A methionine on one strand of the target, with a cysteine and small alanines nearby, gave this site its most distinctive feature: a nonpolar patch beside a strand whose backbone was open to pairing. The target was a CENP-V/GFA domain-containing protein from a Rhodospirillaceae bacterium, possibly a single domain of it, and the binder was a 79-residue minibinder. Nothing was tested in the laboratory, and all structures and effects on binding were computed.

Target sequence: MVFENAVVPADLEIRSCGCGFCTRHGARTITDPAGHLELHAAGDAAMIYRFAMGITDFIICRACGCYMGALMEDDDDLFGIVNSRMLDDRGCFDGAATSRDYSAEDEEGRRARRRATWTPVTWRHDTDVA

Starting binder sequence: GRRREVLLMIRFSFTSKKGRPLYLDIIVSEDDDGVPYHGFVYRDAETDEVLAEVELSPRIRNAREVSAEFLRAIREVAN

The two are predicted to dock like this:
Amino acid sequence: MVFENAVVPADLEIRSCGCGFCTRHGARTITDPAGHLELHAAGDAAMIYRFAMGITDFIICRACGCYMGALMEDDDDLFGIVNSRMLDDRGCFDGAATSRDYSAEDEEGRRARRRATWTPVTWRHDTDVA
Amino acid sequence: GRRREVLLMIRFSFTSKKGRPLYLDIIVSEDDDGVPYHGFVYRDAETDEVLAEVELSPRIRNAREVSAEFLRAIREVAN
Repeated sequence: MVFENAVVPADLEIRSCGCGFCTRHGARTITDPAGHLELHAAGDAAMIYRFAMGITDFIICRACGCYMGALMEDDDDLFGIVNSRMLDDRGCFDGAATSRDYSAEDEEGRRARRRATWTPVTWRHDTDVA
Repeated sequence: GRRREVLLMIRFSFTSKKGRPLYLDIIVSEDDDGVPYHGFVYRDAETDEVLAEVELSPRIRNAREVSAEFLRAIREVAN
């Protein structure tokens, strides 16, 4: 087993939100509005946590306890981010994270920003194991 | 053998600087003893070829060894 640098292309934006949740988790999130995300969770492996406005599903892995990423449903679309901090090699994400303060946003503004900057989710599947 | 079960997987599809379509698969699995671990797989999205794979222990780090050639190959593909 070899510990490797996972490389995030230089054009992926890395953000560091200043809210209490993100700072306590040390979250450094990656997004690509031109890319896409697919999510798969078996049984109850993806614990959903919500706070504040309640528009964001924060995904905590029940098995390992890591904050994995977050989702927001906006109309019939789904958008997401991935927390790069749960990857174990600091060299994997050597781009500087841009600090952001979103505390002044209302719900409409937050949804508009995320629709423009988050990654479209093209597949989400919670599988009951037969 | 293979890990017993994939519990959670996030696939991030993107294009490298060189225009290569890639998957970054972030996977949480459970071993035969029920102990969770996670890792990630870099994969060519057109050929399905595994370009790099890291399996992390359930502990914070398992930094045993990293081949310089392997790291160079990952950087070449991803950038």

In the starting model, the binder's first strand paired with the target, L7, M9, R11 and S13 forming backbone hydrogen bonds with target A42, H40, E38 and H36, respectively. Binder L8 and V28 met the methionine, target M68, while binder F12 lay among target residues including I30 and L37. Binder I26, H38 and F40 faced the target around M86 and L87.

Round 1 introduced L8I+V54A, which came out about level with the starting design in the prediction and was not kept. Isoleucine preserved the leucine's contacts with target A46 and M68 and added A45 and C61, while binder position 54 had no lasting contact in either form. The patch appeared to accept either aliphatic shape.

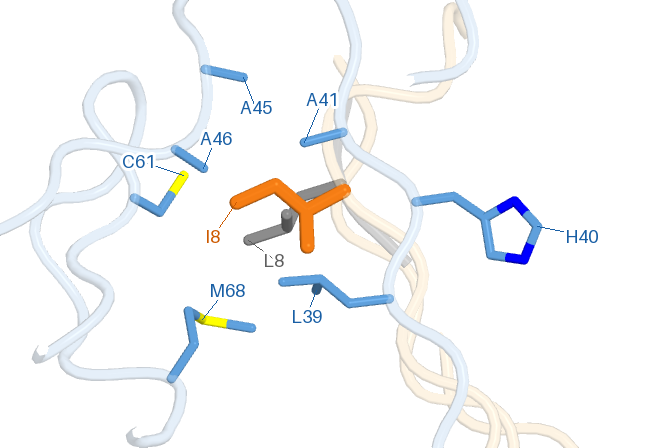
L8I near target A45, A46, C61 and M68, with the old side chain in gray, the new one in orange and target residues in blue. Each close-up shows one of several predicted models, with close polar atoms joined by dashes; some don't hold up in repeat predictions, and the text doesn't count them.

In round 2, L8N+M9L fell far behind in the prediction. Binder L8 had rested against target A46 and M68, and M9 against target H40, but the variant could not be placed reliably. A polar amide would plausibly suit the nonpolar patch poorly, although its effect could not be separated from that of M9L.

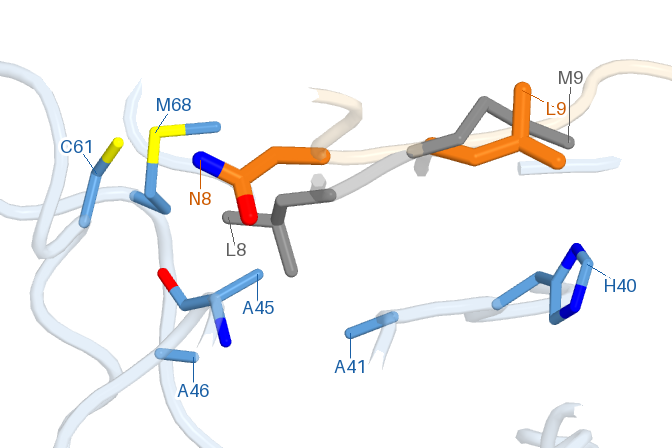
L8N+M9L beside target H40, A46, C61 and M68.

Round 3 tested P36Y+N62Y, and the prediction was essentially unchanged, so the starting design stayed. The binder shifted, and the tyrosine at position 36 on its third strand touched target C64, where proline had touched A63. Binder loop position 62 made no persistent contact before or after.

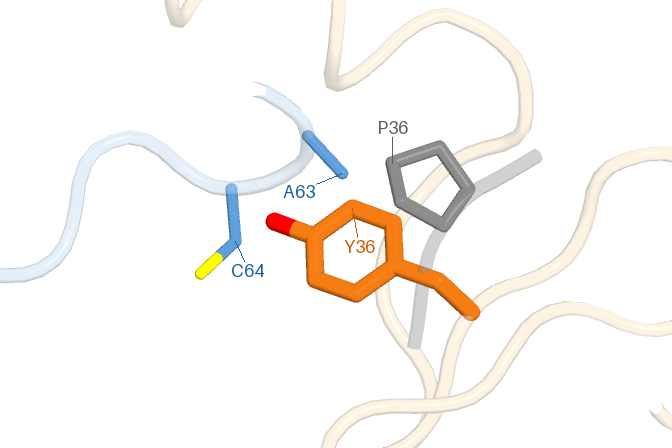
P36Y with target A63 and C64.

With I10G+F12R, round 4 came out far behind, and no dependable model of the complex emerged. Binder I10 had contacted target L39, and F12 had been surrounded by target L12, I30, T31, D32, L37 and T119. Glycine removes a side chain and tends to loosen a strand, whereas arginine brings charge to a place occupied by an aromatic ring. Either could have disrupted the pairing.

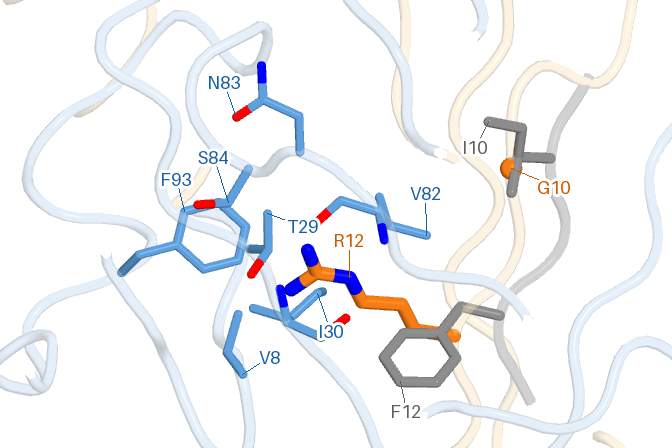
I10G+F12R superimposed on the earlier design's pose, near target V8, I30, V82 and F93.

Round 5 brought L8Q+I26V, which also trailed by a wide margin in the prediction. Its placement was too uncertain for new contacts to be read. Glutamine put a polar group where binder L8 had met target M68, and valine shortened the second-strand side chain that had reached target M86 and L87, so nonpolar packing may have suffered in both places.

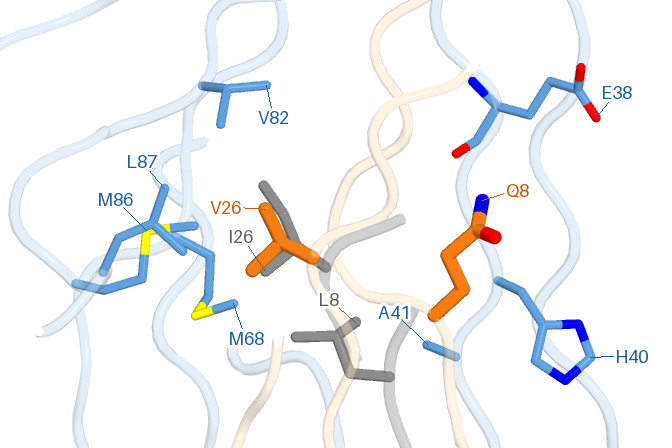
L8Q+I26V overlaid on the earlier design's pose, with target A41, M68, M86 and L87.

In round 6, V28A+F70H came out far ahead in the prediction and became the best design so far. On the binder's second strand, alanine touched target C61 as well as M68, whereas valine had touched only M68. Position 70, in the binder's helix, had no stable contact as either residue. The binder settled differently: its F12 exchanged target L12 and T31 for P9, its F14 gained target V7 and V8, and its I10 left target L39. A smaller residue at position 28 may have allowed this reseating, but neither mutation was tested alone.

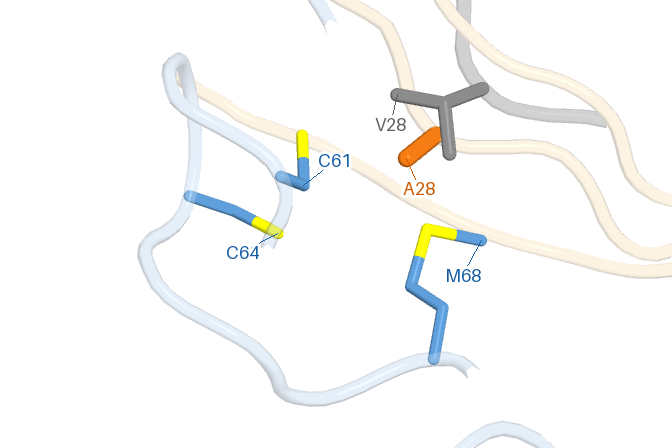
V28A next to target C61, C64 and M68.

Round 7 applied M9L+H70F to this new design and landed far behind it. Binder L9 kept the backbone hydrogen bond to target H40 but lost the methionine's packing against that residue, and the restored F70 made no lasting contact. The binder moved, with its F12 returning from target P9 to L12 and T31. A branched leucine may lie along a histidine less readily than a long, flexible methionine, though the reversion could also have contributed.

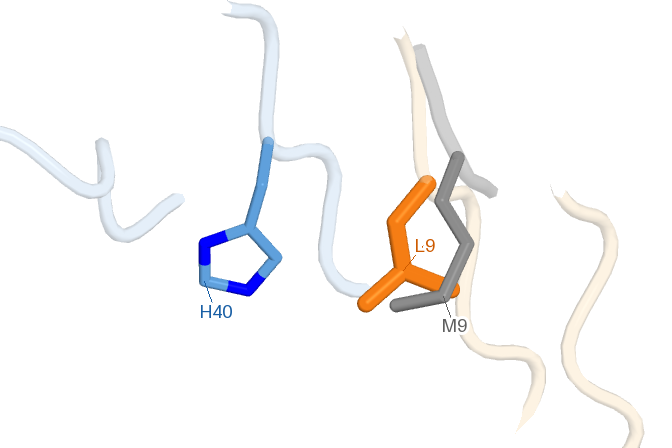
M9L opposite target H40.

The prediction placed M9L+A78L, in round 8, far behind the best design so far. Binder M9 had lain against target H40 and A78 against target F3, but the variant had no trustworthy placement. Leucine at position 78 might have crowded F3. Suspicion also fell on M9L, since all three variants containing it had fared very poorly despite different accompanying mutations.

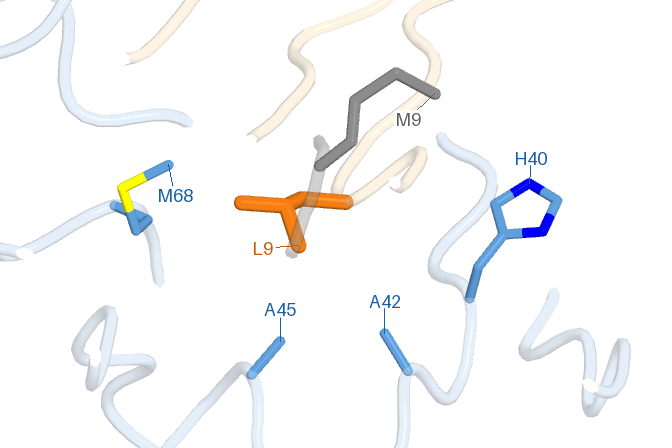
M9L with target H40, A42, A45 and M68.

Round 9 combined L7M+I10L and finished far behind in the prediction. Binder L7 had contributed a backbone bond to target A42, and I10 by now rested on target M68. No reliable arrangement was found for the variant, so contacts could not explain the cost of such conservative changes. One possibility is that position 10 benefits from isoleucine's β-branching, which favors strands.

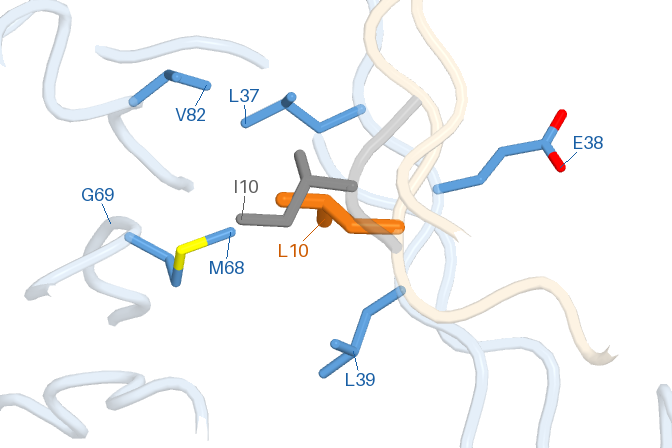
I10L among target L37, L39, M68 and V82.

In round 10, I74V+R75Y came out behind. In the binder's helix, I74 had grazed target F3 and R75 had leaned on it; afterwards, V74 met target V7 and Y75 only brushed A6. As the binder shifted, its F12 lost target P9 and its F14 lost target V7 and V8. Giving up these aromatic contacts may have outweighed the valine's new one.

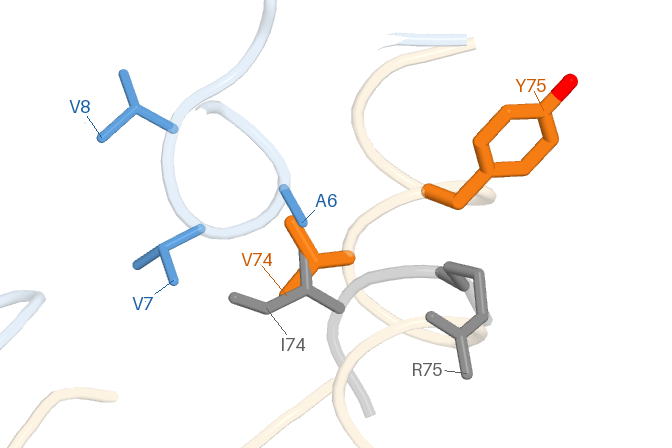
I74V+R75Y near target A6, V7 and V8, with the old binder superimposed on the new pose.

Round 11 introduced F40Q+H70F, which moved ahead in the prediction and was carried forward. On the binder's third strand, F40 had contacted target L87, R90 and G91. Glutamine retained L87 and formed hydrogen bonds to the backbone of target D88 and to D89. Binder F70 now lay against both aspartates, Y42 hydrogen-bonded to target D89 and V54 reached target D88, although binder L8 lost target A46 and S13 kept only its backbone pairing with target H36. An amide able to donate hydrogen bonds probably suited this acidic loop better than a phenyl ring, but the gain belonged to the pair of mutations.

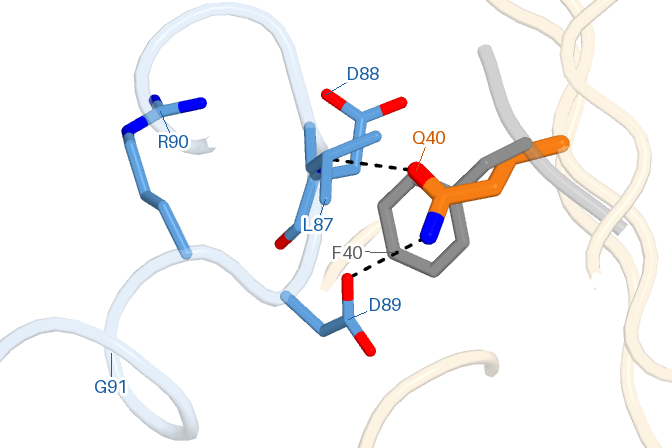
F40Q beside target L87, D88, D89, R90 and G91.

Against that design, S16N+E53L came out behind in round 12. Binder S16 had skimmed target A6, V8, P9 and A10, whereas asparagine settled against A6 and hydrogen-bonded to its backbone. Binder position 53 had no regular contact either way. Despite some gains elsewhere, binder K17 lost its backbone bond to target V8 and I26 lost target M86, suggesting that the new bond came at the expense of existing interactions.

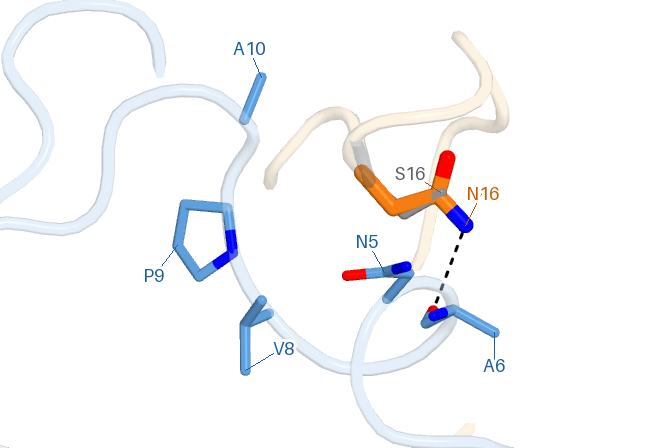
S16N with target A6, V8, P9 and A10.

Round 13 tested L8Y+K17N, and the prediction put it far behind. Tyrosine touched the same target residues as leucine had, A41, C61 and M68, so those contacts revealed no penalty. In the binder's loop, K17 had both contacted target V8 and paired with its backbone, while asparagine touched only P9. Binder T15 also lost its backbone bond to target A10, and F12 and F14 lost target P9 and V8, respectively. Loosening along this stretch was a plausible cause, and either mutation could have prompted it.

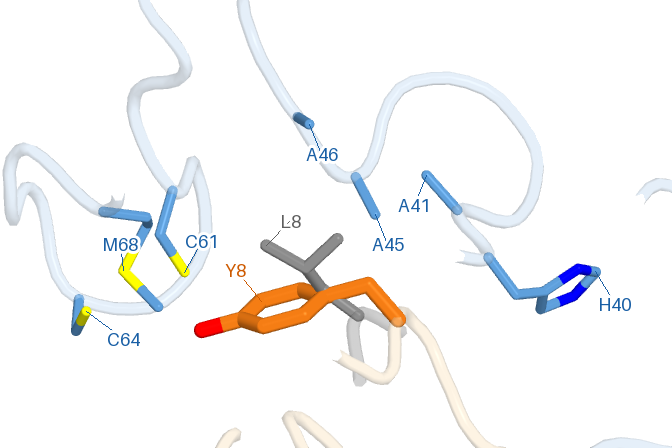
L8Y among target A41, A46, C61 and M68.

R11H+K17E, in round 14, lagged behind the best design so far. Histidine preserved both the backbone bond and the packing with target E38, while glutamate kept the backbone bond to target V8 but no longer lay against it. Binder F14 also lost V8 and gained target D32. Both mutations made the binder less positive, which may have been unfavorable near acidic target residues such as E38.

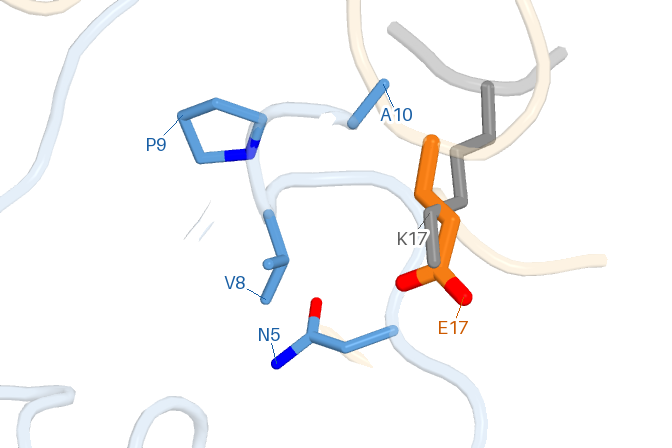
K17E near target N5, V8, P9 and A10.

In round 15, L7F+M9A ended up behind in the prediction. Both positions kept their backbone bonds, and phenylalanine added contact with target A42, but alanine lost the methionine's packing against target H40. The binder shifted, breaking the backbone bonds from its T15 and K17 to target A10 and V8. The result was consistent with a preference for methionine at position 9, without isolating it.

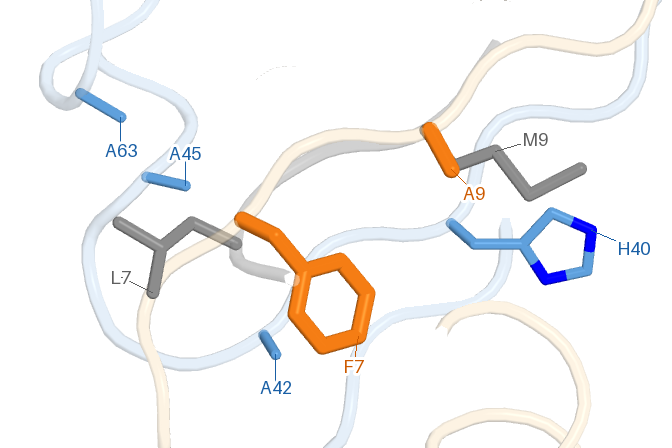
L7F+M9A alongside target H40, A42, A45 and A63.

Round 16 paired L8N+F14M and came out far behind. Binder L8 had sat against target A41, C61 and M68, whereas asparagine made only glancing contact with H40, A41, A42 and A45. Binder F14 had covered target V7, V8 and P9, but methionine scarcely reached P9, which binder F12 also lost. Two nonpolar contact regions thinned at once, which likely accounted for the large setback.

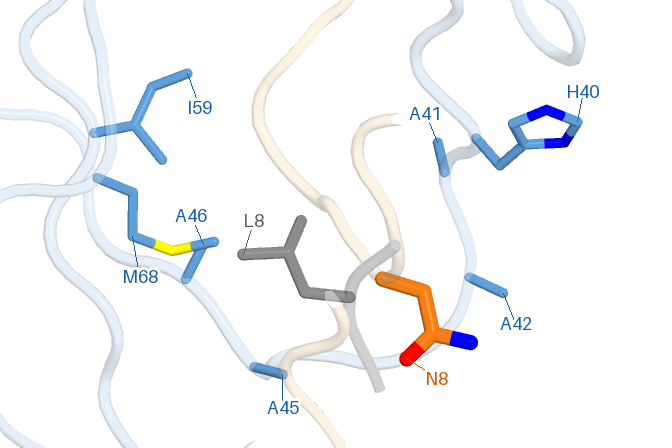
L8N with target H40, A41, A42, A45 and M68.

The best design overall was that of round 11, which stood far ahead of the start in the prediction and had a confidently modelled interface. Because position 70 had returned to phenylalanine, its net changes were V28A+F40Q.

Final binder sequence: GRRREVLLMIRFSFTSKKGRPLYLDIIASEDDDGVPYHGQVYRDAETDEVLAEVELSPRIRNAREVSAEFLRAIREVAN

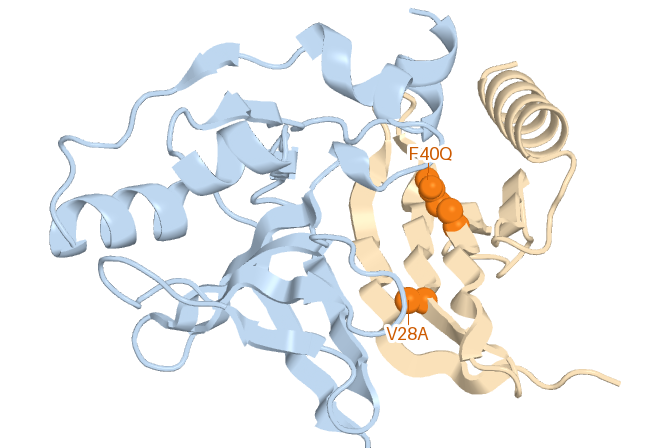
The whole final complex, with the target in pale blue, the binder in pale orange and the side chains changed by V28A+F40Q as orange spheres.

Taken together, the predictions favored a binder strand whose positions 7, 9, 11 and 13 paired with the target backbone from A42 to H36, extended by bonds from binder T15 and K17 to target A10 and V8. Along that strand they favored leucine or isoleucine at position 8 and isoleucine at 10 near target M68, methionine at 9 against target H40, and phenylalanines at 12 and 14 over target I30, L37 and V7 to P9. Elsewhere, the preferred binder had a small residue at 28, I26 against target M86 and L87, I74 against target F3 and V7, and the hydrogen-bond donors Q40 and Y42 joining F70 at the target's D88 and D89 loop.

The predictions disfavored variants with an amide or tyrosine at binder position 8, leucine or alanine at 9, or replacements for I10, F12, F14 and the basic R11 and K17. Since mutations always arrived in pairs, these remained inferences about individual positions, best supported where a pattern recurred, as it did at positions 8 and 9.